Side-chain swaps in a nanobody against an L7/L12 domain protein

A helical surface that mixes methionine and alanine with aspartate and arginine poses two chemical problems at once: a binder has to cover the nonpolar groups and also find partners for charges of both signs. Here that surface belonged to the ribosomal protein L7/L12 C-terminal domain-containing protein of Henriciella mobilis.

Target sequence: MDVYFETIAQTPVLITLAAVALVAYWFGKASGGPAPDRAQEQADIARATRSLTANQKMQIDAAIDARRKIEAIRIMRGATGLGLKQSKEAVDARIRERDLTDKA

Starting nanobody: QVQLQESGGGLVQAGGSLRLSCAASGTINRIYLAGWYRQAPGKEREFVATINNSGRMDYADSVKGRFTISRDNAKNTVYLQMNSLKPEDTAVYYCAVGLTPDFSKVYWGQGTQVTVSS

In silico complex, binder last:
């Protein structure tokens, strides 16, 4: 019984371990899908912007159309209580919505 | 101060048309955005249409293709042509204007009732 055959016979074990590691790597990688907190953040922004009064919406739209984006963000922040970043995102979303409406 | 007077509301059959007018008076040289909002009983006041000084128009999705906003600068009047009216268009329609540079001030009319019967 040659020692060489025992060494060669262990090759399938190494292939099996590599396959298990690759599957574990894929499961680890597959968990990197869209973060739930980003979806919740967008929902929070949408909820806050739905709570705007018609007066506040008109103020924001007027500032947007006057090319006073910083002022629109200030008004959004004061009206909704959103943070600065979320208020900017809300104003950016309103600009995009109005651009689609304008092209209609 | 700016004062707004709406007119042209009334009762109309479904499929009919109405033209709303909003006449602005007072210090009007700084009106940057003018438009219409509407409020049905028990609902929040919702956006309908706006027009700015450059003629850029914006519409709510629910009225696109049926309503047309326009402005007569010589008369300082904003119009809303409402065609193909539906019962769900029933509301009080309010004219609104936004001024520069003080965006904290929006002026509103008293409203005009639009009722669309089926």

The structures were all modeled, so read every effect on binding as a prediction, not a measurement. Numbering is sequential along each chain and follows no antibody scheme.

In the starting model, binder L33, Y37, A96 and V106 surrounded target M58, while binder Y32 and F103 flanked target A66. Binder R56 and D58, in CDR2, supplied salt bridges.

1. N52->K with M57->G weakened predicted binding. In CDR2, N52 had only grazed target D65, and M57 target D102. Lysine might seem a natural partner for aspartate, but the variant had no reliable placement to show such a pairing, and the faint original contacts did not explain the loss.

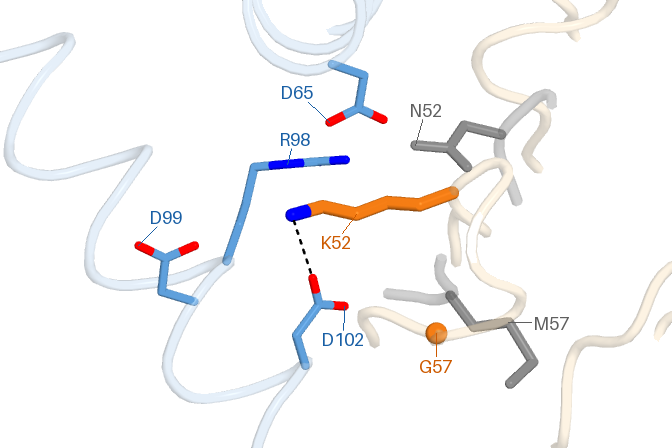
N52->K and M57->G near target D65, R98, D99 and D102, with old side chains gray, new ones orange and target residues blue. In every panel, a dashed line is a polar contact in that particular model; some don't hold up in repeat predictions, and the text doesn't count them.

2. When R56->N and S104->T were introduced into the starting design, modeled binding was weakened. Binder R56 had formed salt bridges with target D65, D99 and D102, and the backbone of S104, in CDR3, had hydrogen-bonded to target Q59. The new contacts were uncertain, but neutral asparagine cannot form salt bridges, a plausible cost.

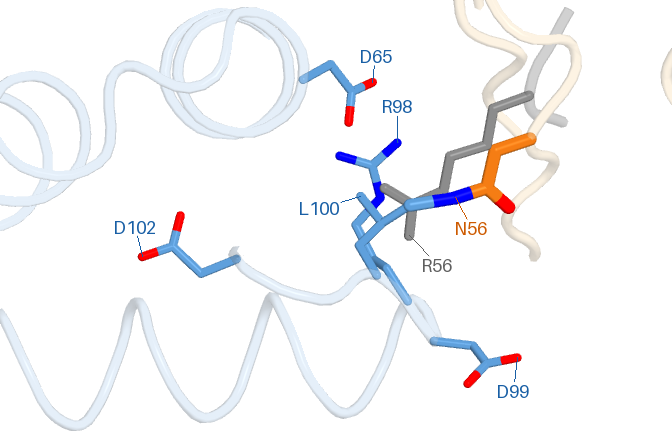
R56->N beside target D65, R98, D99 and D102.

3. If L33->I and S104->T were made together, expected binding went down sharply. L33, in CDR1, had rested against target M58, D61 and A62, with binder S104 at target Q59. Both replacements branch next to the backbone, which might have disturbed the fit, though no dependable complex emerged to confirm it.

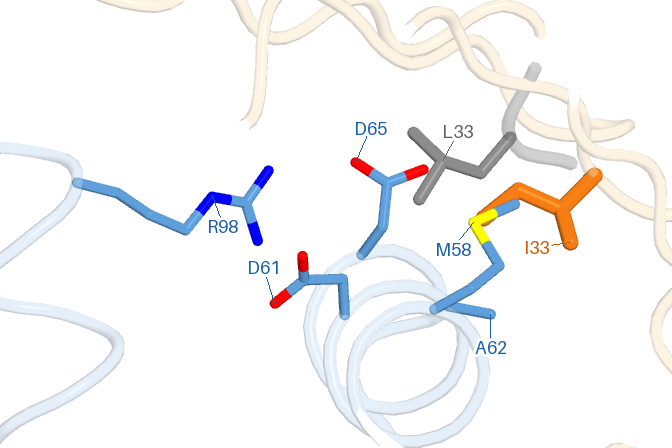
L33->I beside target M58, D61 and A62.

4. L33->I with M57->Y seemed unfavorable to predicted binding. Tyrosine added bulk at the fringe near target D102, and the variant could not be placed with confidence. Both pairs containing isoleucine had now lost ground, hinting that the patch around target M58 preferred the shape of leucine, although neither isolated that swap.

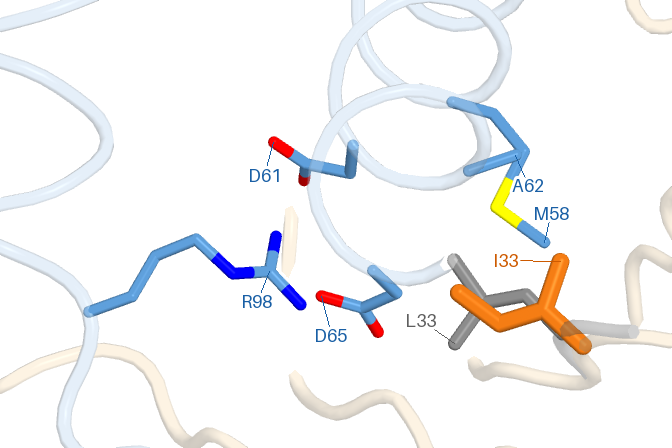
L33->I with target M58, D61, A62, D65 and R98.

5. Much weaker binding was computed for L33->F with F103->Y. F103, in CDR3, had lain across target A62, A63, A66, R68 and E71. Tyrosine added a hydroxyl that would need water or a partner, while a ring at binder position 33 may have crowded target M58. The model was too uncertain to support either explanation.

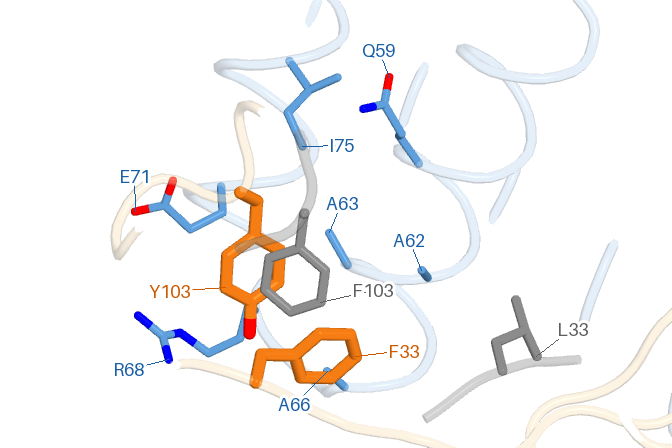
F103->Y and L33->F with target Q59, A62, A63, A66, R68 and E71.

6. Y32->W with S104->G weakened modeled binding. Y32, in CDR1, had leaned on target D65 and A66. The new arrangement was unresolved, but tryptophan may have been too large there, or glycine may have loosened the CDR3 backbone that bonded to target Q59.

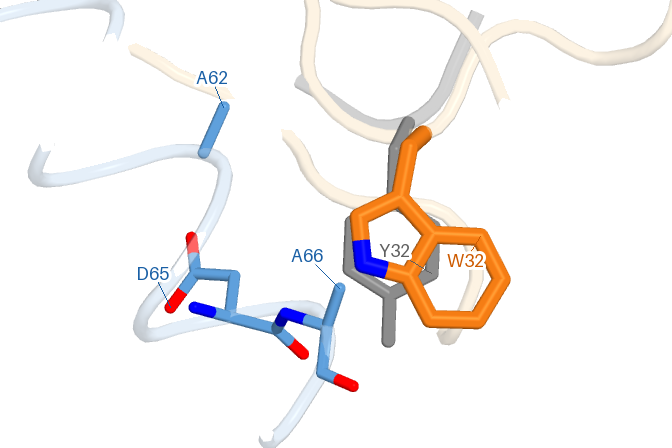
Y32->W beside target A62, D65 and A66.

7. When Y32->P and N52->L were introduced, predicted binding was greatly weakened. Proline removed the aromatic ring from target D65 and A66, and leucine replaced a polar amide near that same aspartate. Either could have hurt, as could proline's restriction of the backbone, but no trustworthy pose was available for inspection.

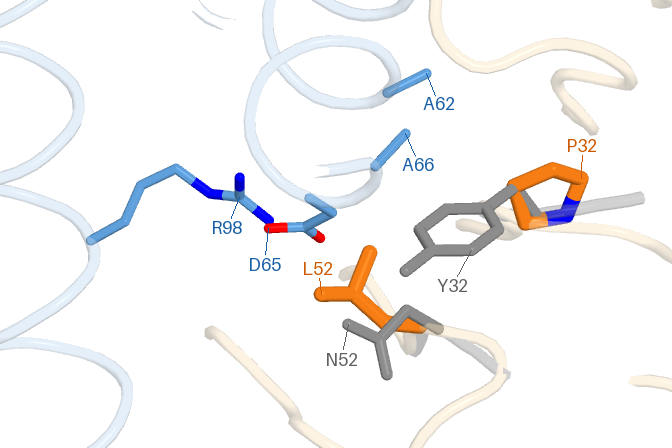
Y32->P and N52->L, laid onto the earlier design's pose, with target A62, D65, A66 and R98.

8. With G35->Y and Y59->L in the binder, expected binding fell steeply. G35, in CDR1, had just reached target M58, and Y59, in CDR2, had brushed target T101. The variant's contacts were unclear. One possibility is that glycine, having no side chain, left room for the methionine that tyrosine took away.

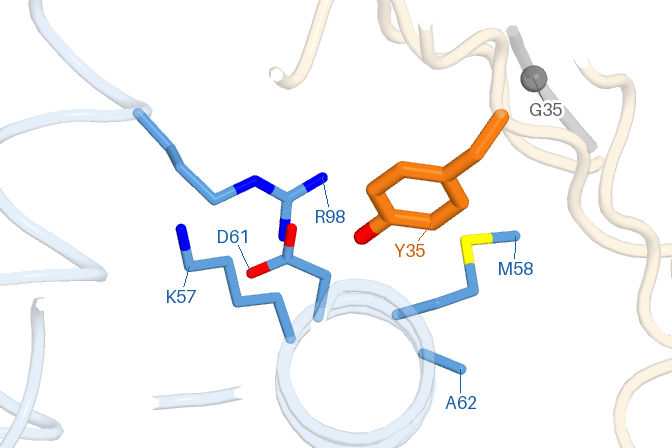
G35->Y, laid onto the earlier design's pose, with target K57, M58, D61 and A62.

9. S104->L with V106->M appeared strongly unfavorable to modeled binding, and the starting nanobody remained the best design so far. V106, in CDR3, had nestled against target N55, M58 and Q59, close to the backbone bond from binder S104. Longer side chains may have overfilled this region, although their positions could not be established.

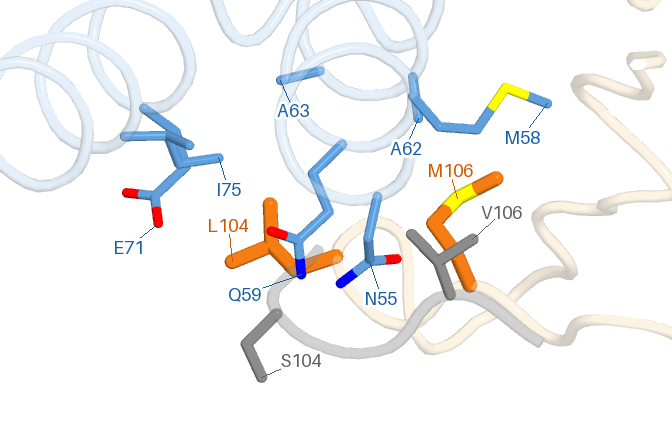
V106->M and S104->L with target N55, M58, Q59 and A62.

10. Tighter binding was computed for M57->T with G98->V, and both swaps were carried forward. Binder T57 skimmed target D102 as methionine had. In CDR3, V98 sat against target M58 and A62, which glycine had scarcely reached. Elsewhere, binder Y32 gained a hydrogen bond to the backbone of target A66, binder F103 left target E71, and binder D58 approached the like-charged target D61. Added nonpolar contact was a plausible benefit, but neither swap was tested alone.

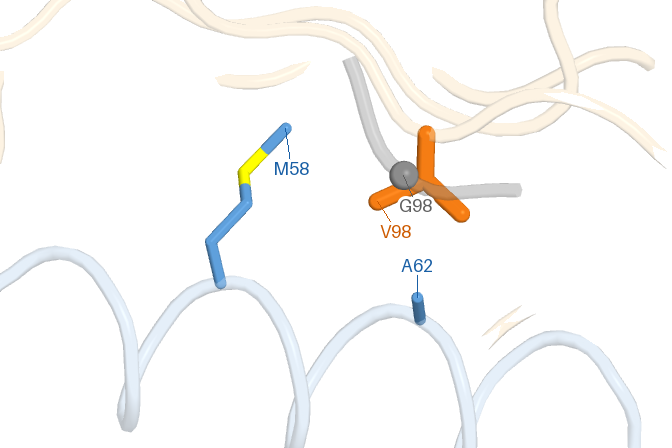
G98->V beside target M58 and A62.

11. T50->R with V98->T weakened predicted binding relative to this new design. T50, in CDR2, had lightly touched target M58 and R98. Arginine made a salt bridge with target D61 but also came near target R94 and R98, where repulsion may have offset the gain. Binder T98 kept target A62 and lost M58. The hydrogen bond from binder N52 to target D65 also disappeared, as did the salt bridge from binder D58 to target R94.

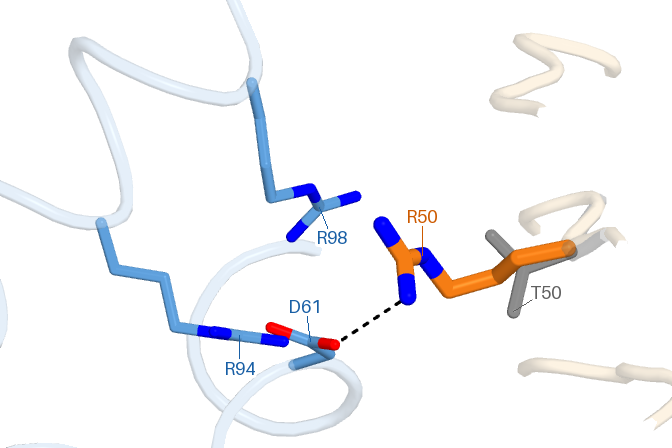
T50->R with target D61, R94 and R98, the old binder laid onto the new pose.

12. When A96->W and V97->F entered the best design so far, modeled binding was severely weakened. At the base of CDR3, A96 had contacted target M58 and V97 had grazed it. No convincing complex resulted, perhaps because the large rings left too little space for the methionine.

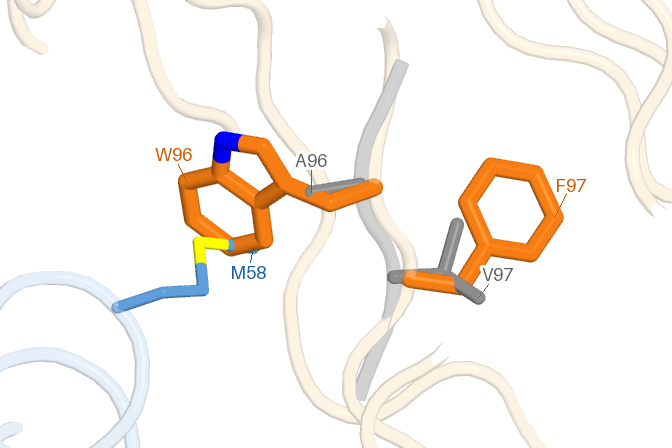
A96->W and V97->F, laid onto the earlier design's pose, with target M58.

13. If V98->A and F103->L were made, expected binding stayed about level, and the pair was not kept. Alanine largely withdrew from target M58 and A62, while leucine met target A62 and R68 in place of A66 and R68. The backbone of binder P101 gained a hydrogen bond to target R68, and binder V106 lost target N55. Either valine's contacts mattered little, or gains and losses canceled.

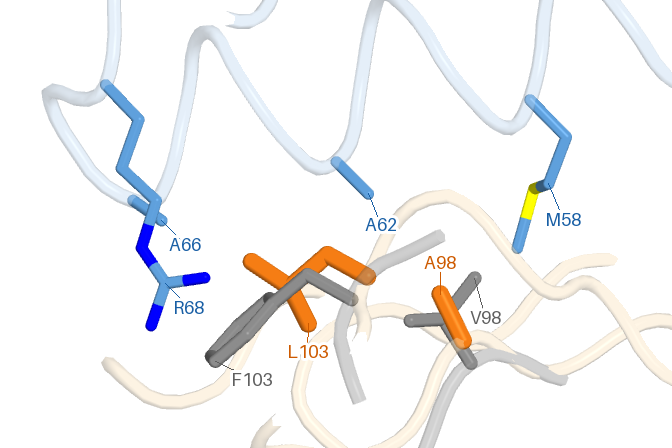
F103->L and V98->A with target M58, A62, A66 and R68.

14. G35->T with D58->L seemed highly unfavorable to predicted binding. Binder D58 had formed salt bridges with target R94 and R98, which leucine cannot do, and threonine put a side chain near target M58. With no reliable pose, lost charge pairing and crowding both remained possible causes.

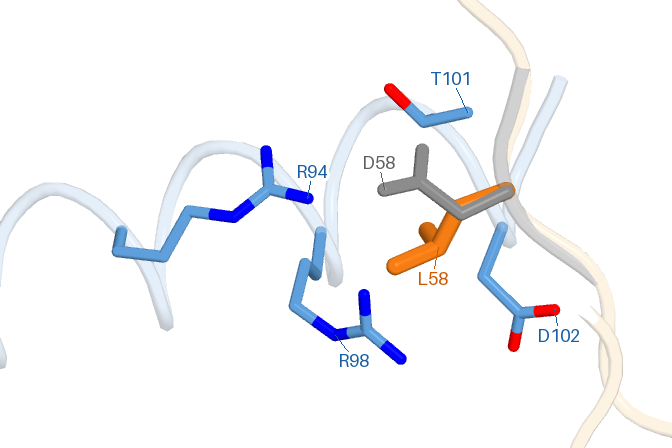
D58->L, laid onto the earlier design's pose, with target R94, R98, T101 and D102.

15. Essentially unaltered binding was computed for T57->S with S104->T, and neither was retained. Serine gave up a marginal contact with target D102, and threonine preserved the hydrogen bond to target Q59, which came from the binder's backbone. This tolerance suggested that R56->N and L33->I had been the costly swaps in trials 2 and 3, though the background differed.

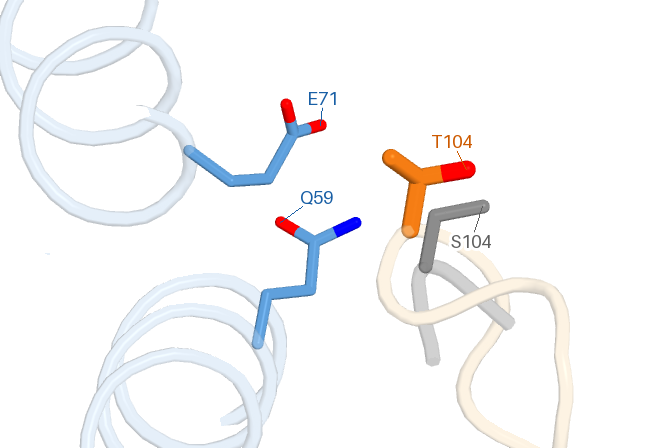
S104->T beside target Q59 and E71.

16. T50->L with R56->P greatly weakened modeled binding. Leucine settled against target M58 and D61, but proline lost the salt bridges to target D99 and D102. Binder Y32 also lost its hydrogen bonds to the backbone of target D65 and A66. New backbone bonds from CDR3 to target Q59 and R68 apparently could not compensate. As in trial 2, removing the positive charge was a likely contributor.

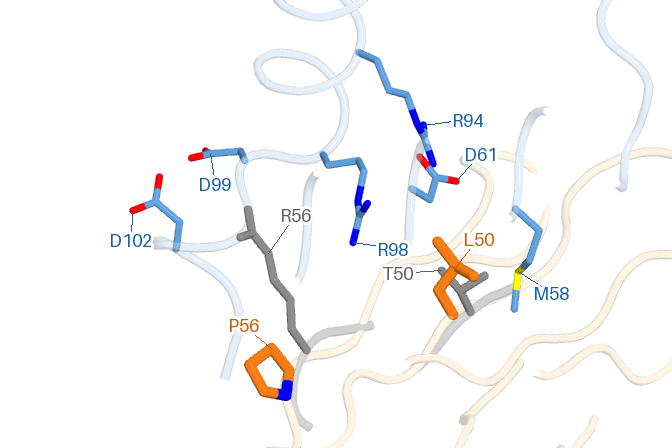
R56->P and T50->L with target M58, D61, D99 and D102.

17. When Y32->F and F103->L were introduced into the best design so far, predicted binding was greatly improved, and both were kept. Binder F32 gave up tyrosine's hydrogen bonds to the target backbone but still covered D65 and A66 and now reached A62. Binder L103 kept target R68 and released A66. Target M58 gained contact with binder Y37 and lost it with binder V98. A ring without a hydroxyl may have suited the target's alanines better. The level result with F103->L in trial 13 fit that reading, but V98->A could have masked a benefit there, so the credit belonged to the pair.

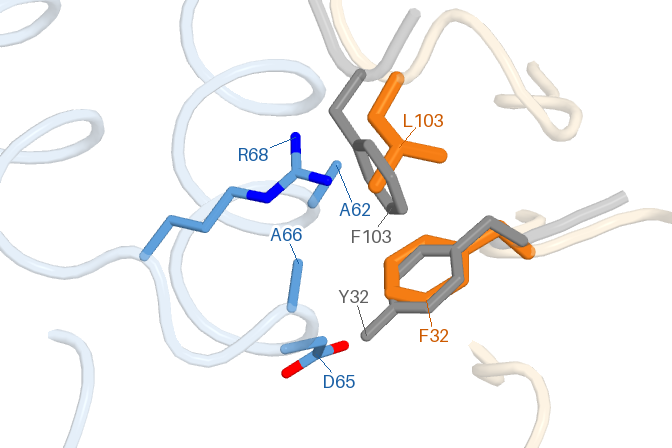
Y32->F and F103->L with target A62, D65, A66 and R68.

The best design overall carried Y32->F, M57->T, G98->V and F103->L. Its predicted binding was far better than that of the starting nanobody, and its interface was modeled with moderate confidence.

Final sequence: QVQLQESGGGLVQAGGSLRLSCAASGTINRIFLAGWYRQAPGKEREFVATINNSGRTDYADSVKGRFTISRDNAKNTVYLQMNSLKPEDTAVYYCAVVLTPDLSKVYWGQGTQVTVSS

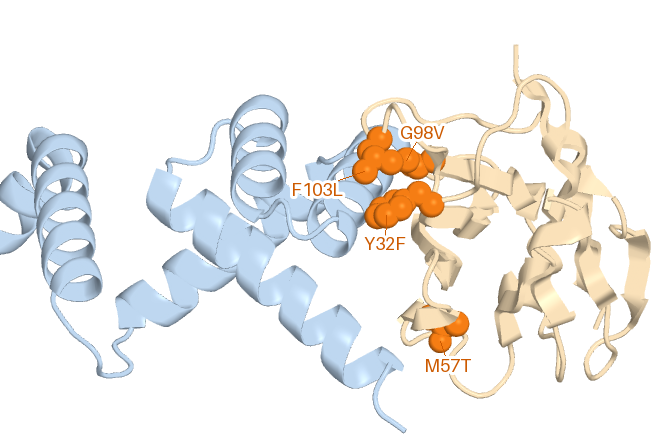
The final complex, with the target pale blue, the binder pale orange and side chains that differ from the start as orange spheres.

The predictions favored a nonpolar center with matched charges beside it. Binder L33, Y37, A96 and V106 enclosed target M58, with binder W108 against target A54 and N55. Across target A62, A66 and R68, the preferred binder combination was phenylalanine at 32, valine at 98 and leucine at 103. In CDR2, the models favored a positive residue at 56 for target D99 and D102 and a negative one at 58 for target R94 and R98. Small polar residues at binder positions 50 and 52 supplied hydrogen bonds to target R98 and D65, while positions 57 and 104 accepted serine or threonine.

Because swaps came in pairs, the cautions are inferences. The predictions argued against adding bulk at binder G35, A96 or V106, reshaping binder L33, neutralizing the CDR2 charges, or placing an arginine where it met the target's own arginines.